Designing a nanobody against KhpA

How can a binder grip a surface whose acidic side chains and exposed backbone are already well served by water? Each polar group it buries needs a new partner, and nonpolar contact has to come from a few scattered side chains. That is the problem at this site on KhpA, an RNA-binding protein from Actinomycetota. All structures and outcomes here are computed predictions, with no experimental test behind them.

Target sequence, possibly one domain of the protein: MSDLAPRAHAVLAHLCTSIVDHPDEVSIETVVDGDKAVRFDVSVHNEDMGRVIGRRGRVASAIRTVVNAAGSTEGVSCKVEFID

Starting nanobody: DVQLVESGGGLVNPGGSLRLSCAASGRTFSDYYMGWFRQAPGKEREFVVAILLTGTTLDAVSLEGRFTISRDNAKNTVYLQINSLRPEDTAVYYCASIRIRYRANGRFTVKPDYWGQGTLVTVSS

Residues are numbered sequentially along each chain, without an antibody numbering scheme. Mutations are always in the binder, and each mutant is built on, and compared with, the best design so far.

At the start, the binder's Y33 in the CDR1 loop and L52, L53 and T54 in CDR2 gather around target D3. In CDR3, Y102 and A104 make backbone hydrogen bonds with target I28 and V26, while R99, R101 and K111 form salt bridges with target E29.

1. What does D31P+L52Q+L53W+Y102Q do, with changes in all three loops? Prediction: Computed binding goes down sharply, and the starting design stays. The original L52 and L53 rest on target D3 and L4, and Y102 on target M1 and H9. The mutant has no reliable placement on the target, so its contacts cannot show which mutation is responsible.

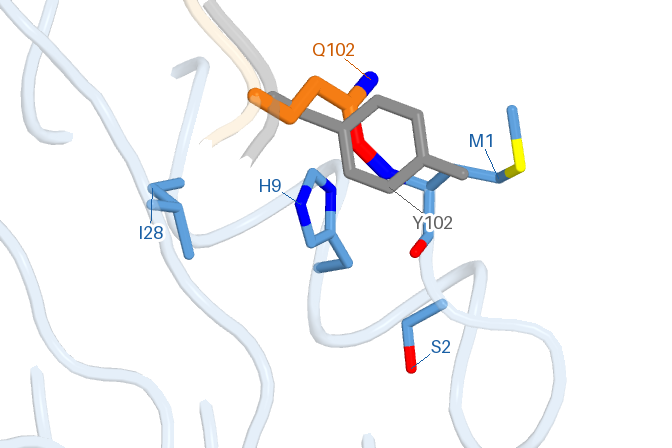
Y102Q beside target M1, S2, H9 and I28, with the old side chain gray, the new one orange and target residues blue. The close-ups each come from a single predicted structure, whose polar contacts are dashed; the text counts only contacts that most of the models share.

2. How does D31T+R99F fare, removing a charge from both CDR1 and CDR3? Prediction: It comes out behind in the prediction and is set aside. The binder adopts another pose, with F99 against target D84 and T31 grazing target N46, where D31 had grazed V32. Phenylalanine cannot replace the salt bridge from R99 to target E29, which may have helped fix the original orientation.

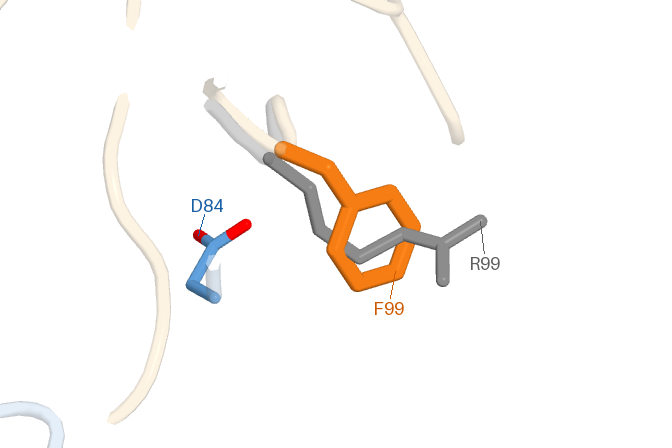
R99F near target D84, with the earlier binder overlaid on the mutant's pose.

3. What about D31E+L53V, lengthening a CDR1 side chain and shortening one in CDR2? Prediction: The pair is predicted to boost binding and becomes the best design so far. Where D31 only brushed target V32, E31 lies against V32 and G34. V53 keeps the leucine's contact with target L4 and its backbone hydrogen bond to D3, and adds V32, which the binder's Y33 now also reaches. Closer packing around this nonpolar target residue plausibly explains the gain, though the two mutations share the credit.

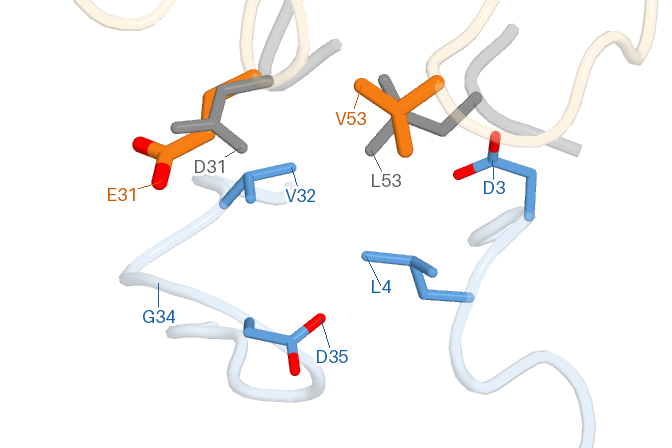
L53V and D31E with target D3, L4, V32, G34 and D35.

4. What happens with T54R+Y102E, which adds a positive charge to CDR2 and a negative one to CDR3? Prediction: Computed binding goes up, and both mutations are carried forward. R54 stays against target D3 and L4 but lacks threonine's side-chain hydrogen bond to D3. E102 keeps the backbone pairing with target I28 and contact with M1, giving up H9 and a hydrogen bond to M1's backbone. The binder's Y33 switches its hydrogen bond from D3 to that backbone, and L52 gains target M1 and S2. This rearrangement around the target's N-terminus may be the benefit.

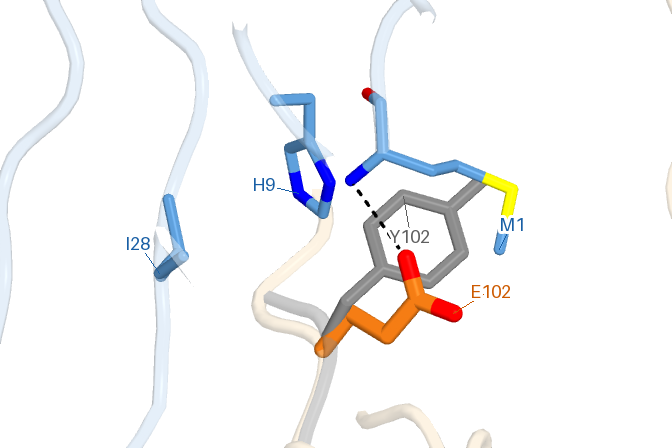
Y102E with target M1, H9 and I28.

5. How does E31R+Y32L+R103F+N105T compare, changing CDR1 and CDR3 together? Prediction: It comes out ahead in the prediction and is the new best design so far. R31 extends along target V32, D33 and G34 and hydrogen-bonds to the backbone of D33; a positive charge should suit this acidic stretch. F103 trades arginine's hydrogen bond to the backbone of target D24 for packing on S27, and T105 newly contacts D24. Binder position 32 has no lasting contact before or after, and K111 loses its salt bridge to target E29. No single mutation can be credited.

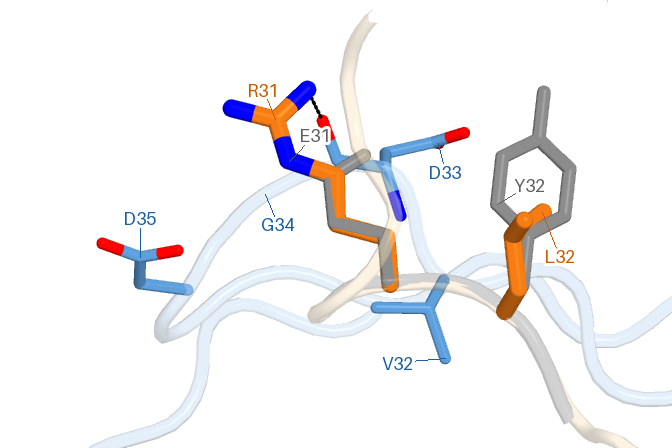
E31R and Y32L with target V32, D33, G34 and D35.

6. What comes of V53D+A104S, two polar replacements in CDR2 and CDR3? Prediction: The pair is predicted to diminish binding and is dropped. V53's packing on target L4 and V32 and its backbone bond to D3 disappear, leaving the new aspartate close to the like charge of D3. Repulsion and lost packing probably outweigh the hydrogen bond that S104 adds to the backbone of target P23.

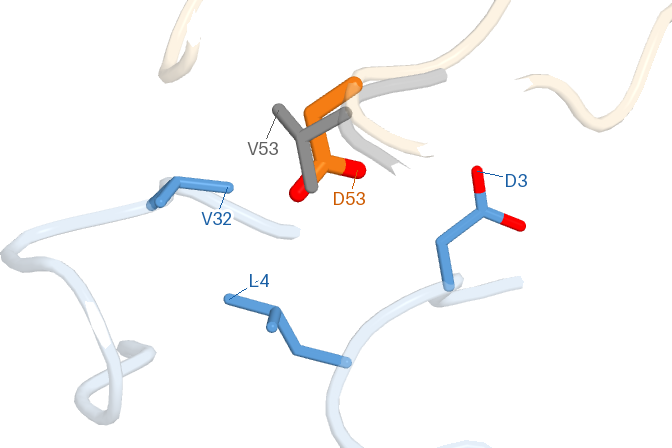
V53D with target D3, L4 and V32.

7. What is the effect of E102I+T105H, both in CDR3? Prediction: Computed binding falls steeply, so neither is kept. Before the change, E102 touches target M1 and pairs with the backbone of I28, and T105 rests on target D24. Afterward the binder has no dependable pose, leaving no contacts to explain the loss.

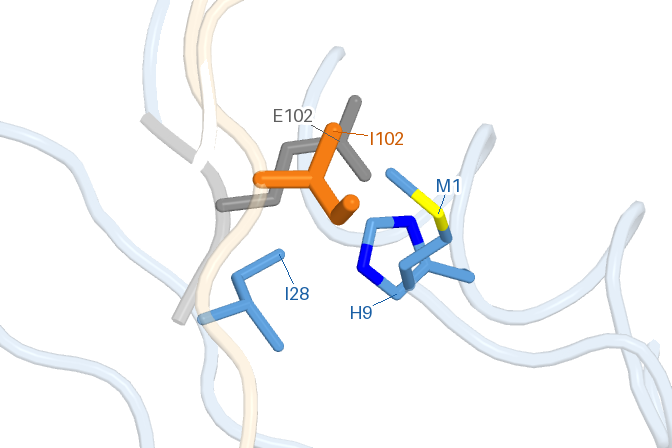
E102I with target M1, H9 and I28, the mutant overlaid on the earlier design's pose.

8. How do two aromatic rings in CDR2 fare, in L52Y+L58Y? Prediction: The mutant falls behind in the prediction and is not kept. Y52 contacts target M1 and D3 as leucine did, but Y58 only skims M1, which L58 packed against. The hydrogen bond to M1's backbone passes from the binder's Y33 to E102. The rings gain no new partners and may fit less well around the methionine.

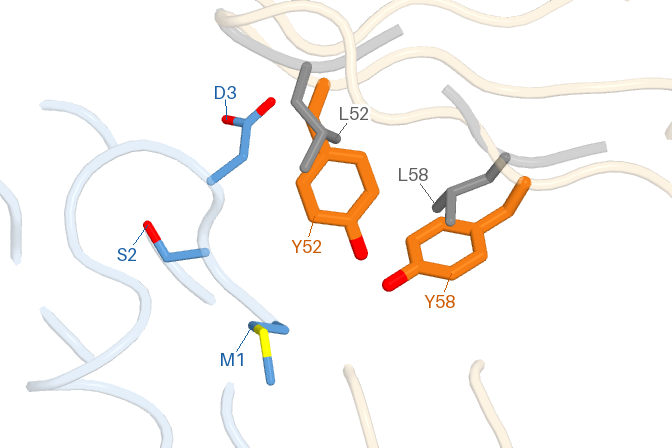
L52Y and L58Y with target M1, S2 and D3.

9. What follows from R54S+R101Y, replacing an arginine in each of CDR2 and CDR3? Prediction: Computed binding drops far below that of the best design so far. R101 forms a salt bridge with target E29, hydrogen-bonds to the S27 side chain and the backbones of S27 and D41, and packs along S27 to E29. Y101 only touches and hydrogen-bonds to E29, so losing arginine's many hydrogen-bond donors is a likely cost. S54 gains a hydrogen bond to target D3 and removes a positive charge near K36, but loses L4.

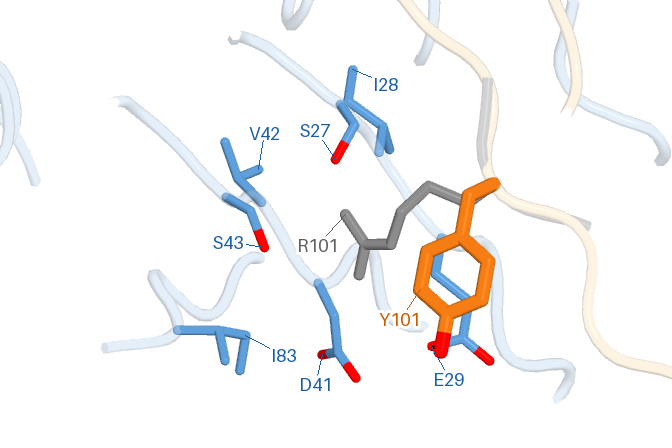
R101Y with target S27, I28, E29 and D41.

10. What does L52T+T56L+I100F+A104V do across CDR2 and CDR3? Prediction: It is predicted to diminish binding greatly and is discarded. L56 adds contact with target M1 but loses both of threonine's hydrogen bonds to D3, and G55's backbone bond to D3 goes too. T52 gains a bond to D3 while leaving M1. F100 now packs against target M1 and V104 against T17 and V26, but this added nonpolar contact apparently cannot make up for the thinner network around the aspartate.

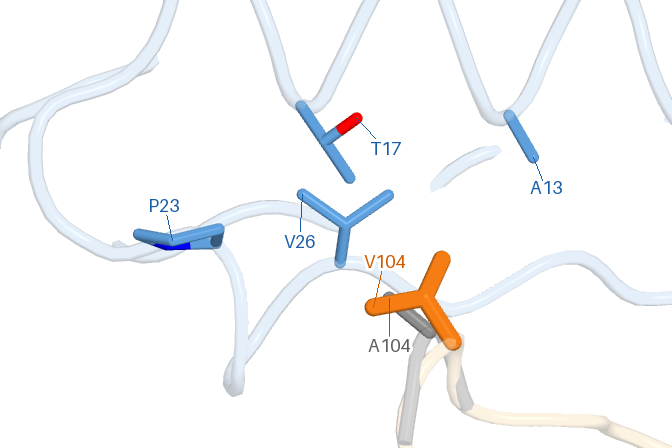
A104V with target A13, T17, P23 and V26.

11. How does E102I+F103H turn out, at neighboring CDR3 positions? Prediction: It lands far behind in the prediction and is dropped. The binder leaves its contacts with target M1, I28 and S27 for a different pose, where I102 meets target I53 and F82 and H103 grazes target R64, V80 and E81. Both mutants carrying I102 lose the original pose, which casts suspicion on isoleucine here, although it is never tested alone.

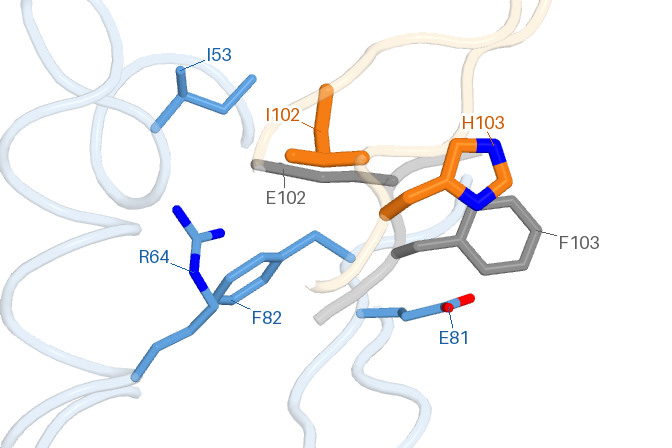
E102I and F103H with target I53, R64, E81 and F82, the earlier binder overlaid on the mutant's pose.

12. What about L58Y+R101Q, with tyrosine in CDR2 and a neutral amide in CDR3? Prediction: Computed binding goes down, and the best design so far stands. Y58 packs on target M1 as leucine did. Q101 holds on to target S27 but loses I28, D41 and the salt bridge to E29, though K111 regains one with E29. Glutamine seems too short and lacks the charge to do arginine's job, but L58Y may contribute to the loss.

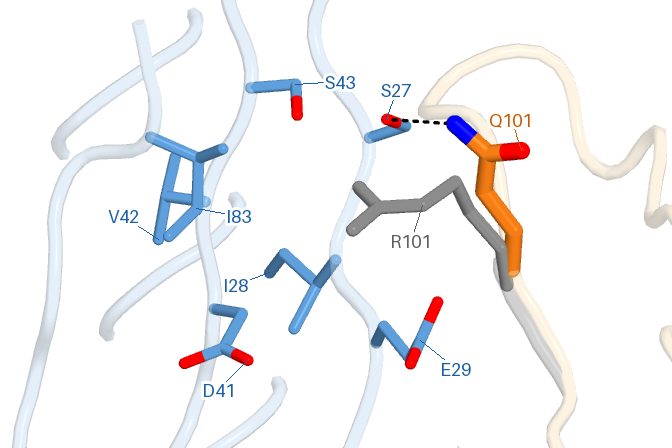
R101Q with target S27, I28, E29 and D41.

13. What do adjacent CDR3 tyrosines bring, in R101Y+F103Y? Prediction: The result is a large fall in computed binding, and neither is retained. Y103 lies on target S27 just as phenylalanine did, whereas Y101 again reduces arginine's network to E29 alone. V53 also loses its backbone bond to target D3, while E102 gains a hydrogen bond to H9. Position 101 is the likelier cause.

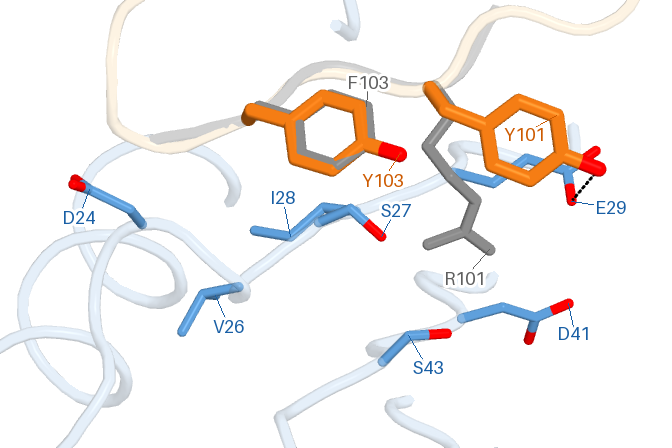
R101Y and F103Y with target S27, I28, E29 and D41.

14. How does R31N+V53G+R54T+E102Y fare, restoring two starting residues and shrinking two others? Prediction: It comes out far behind in the prediction and is set aside. N31 leaves target V32 to G34 for L4 and the backbone of D35, and G53 has no side chain to cover L4 and V32. T54 regains its side-chain bond to target D3, and Y102 keeps the same contacts as glutamate. Despite a new backbone pairing between I100 and target T30, lost packing around V32 may dominate.

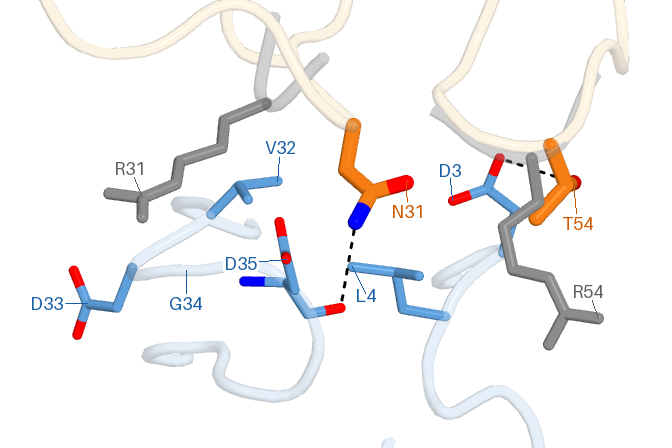
R31N and R54T with target D3, L4, V32, G34 and D35.

15. What happens with R31F+F103W, placing large aromatics in CDR1 and CDR3? Prediction: Computed binding is about unchanged, so the best design so far remains. F31 covers target V32 through D35 without arginine's hydrogen bond to D33's backbone. W103 adds target E25 to S27, while the binder's Y33 loses V32. Gains and losses may cancel, suggesting that position 31 can work through broad contact without a positive charge.

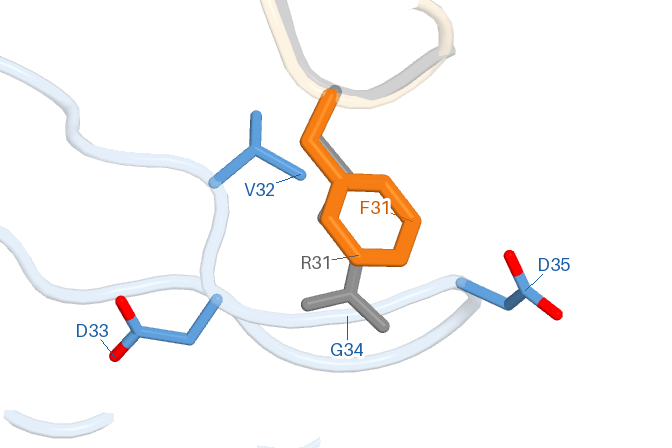
R31F with target V32, D33, G34 and D35.

16. What is the result of F103V+A104G, two smaller residues in CDR3? Prediction: The pair is predicted to diminish binding severely and is not kept. V103 only brushes target D24, V26 and S27, where phenylalanine packed on S27. G104 keeps the backbone pairing with target V26, but R101 loses its packing on I28 and E29 and its bond to S27's backbone. A less supported, more flexible loop may hold that arginine poorly.

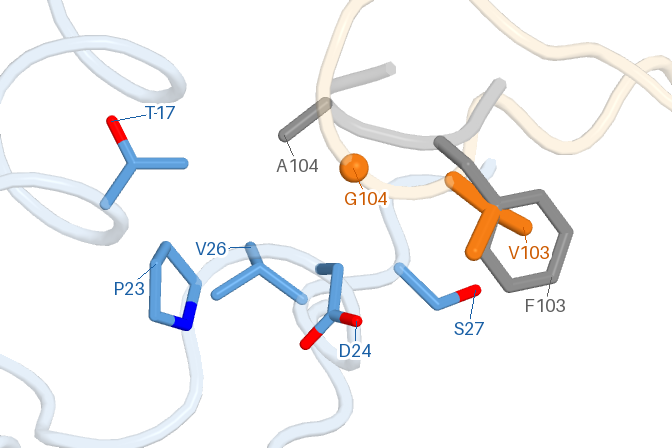
A104G and F103V with target T17, P23, D24, V26 and S27.

17. How does I100T+R101Y compare, changing two CDR3 neighbors? Prediction: Computed binding declines sharply, and the mutant is dropped. T100, like isoleucine, makes only glancing contact with target M1 and I28 to T30. Y101 once more reaches just E29, and T56 loses its side-chain bond to target D3. The same loss at position 101 with three different partner mutations strengthens the case for arginine.

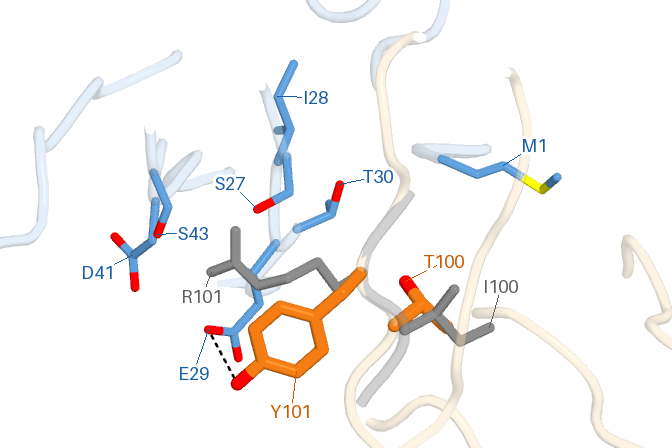
R101Y and I100T with target M1, S27, I28, E29, T30 and D41.

18. What does V53A+G55Y do, redistributing bulk within CDR2? Prediction: It trails far behind in the prediction and is discarded. A53 loses valine's packing on target L4 and V32 and its backbone bond to D3, and R31 loses its hold on target D33. Y55 keeps glycine's backbone bond to D3, but its ring finds no partner. Alanine is probably too small, and tyrosine may also strain a turn suited to glycine.

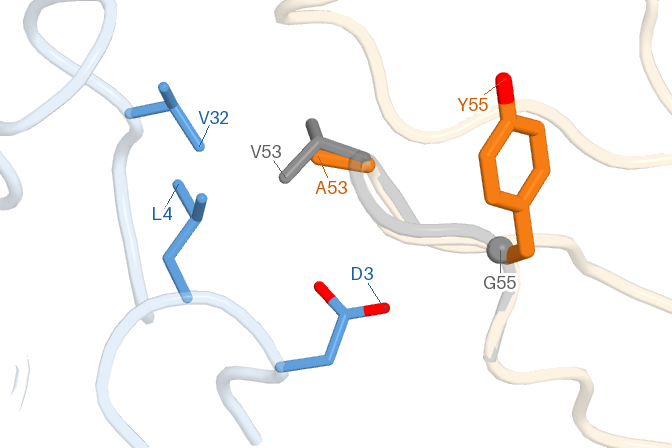
V53A and G55Y with target D3, L4 and V32.

19. What comes of R31S+L52I+E102K+F108E, spread over all three loops? Prediction: Computed binding goes down by a wide margin, and none is carried forward. S31 retains only target V32. I52 and K102 both lose target M1, though K102 still pairs with the backbone of I28, and E108 grazes M1 as phenylalanine did. Backbone bonds from G55 and T56 to target D3 also vanish. The damage appears spread across the interface.

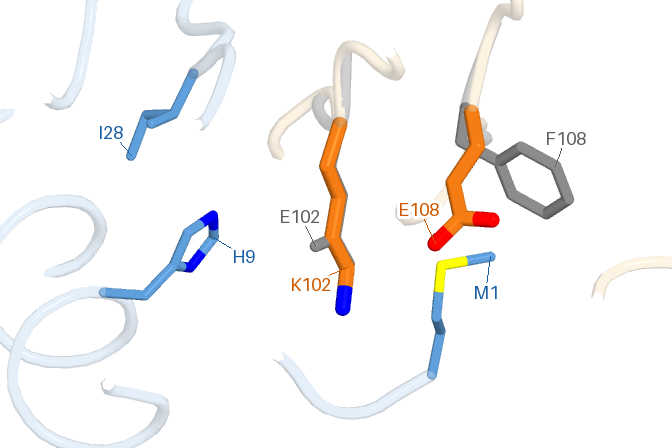
E102K and F108E with target M1, H9 and I28.

The best design overall is mutant 5, whose computed binding is far above that of the start and whose interface is confidently predicted. It carries D31R+Y32L+L53V+T54R+Y102E+R103F+N105T.

Final nanobody: DVQLVESGGGLVNPGGSLRLSCAASGRTFSRLYMGWFRQAPGKEREFVVAILVRGTTLDAVSLEGRFTISRDNAKNTVYLQINSLRPEDTAVYYCASIRIREFATGRFTVKPDYWGQGTLVTVSS

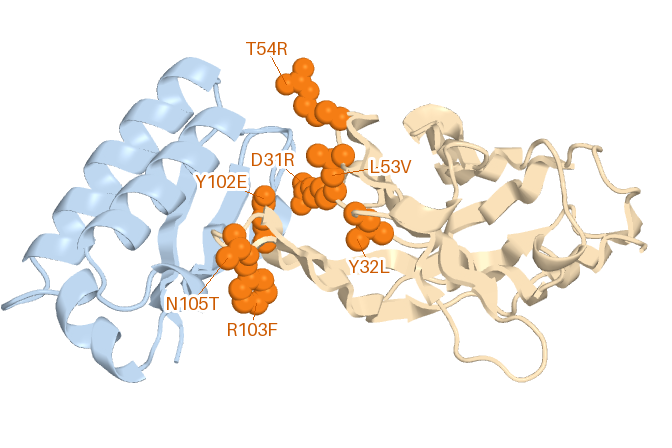
The final complex, with the target pale blue, the binder pale orange and side chains that differ from the start as orange spheres.

What does this target want from a binder? Since every mutant combines mutations, the preferences at single positions are inferences. Along the target's V26 to E29 stretch, the predictions favor backbone pairing from binder positions 102 and 104, and arginines at 99 and 101 facing E29. R101 has the strongest support, reaching target S27 and D41 as well. Glutamate at 102, an aromatic ring at 103 and alanine at 104 suit the same loop.

At the target's N-terminus, the predictions favor backbone hydrogen bonds to D3 from binder positions 53 to 56, helped by the hydroxyl of T56, with leucines at 52 and 58 against M1 and Y33 bonding to its backbone. Valine at 53 bridges target L4 and V32, and a large side chain at 31, arginine or possibly phenylalanine, covers target V32 to G34.

The predictions disfavor replacing R101, putting isoleucine at 102, shrinking 103 and 104 together, and placing an acidic or very small residue at 53. Added nonpolar bulk also appears to be a poor trade when it costs the hydrogen bonds around target D3.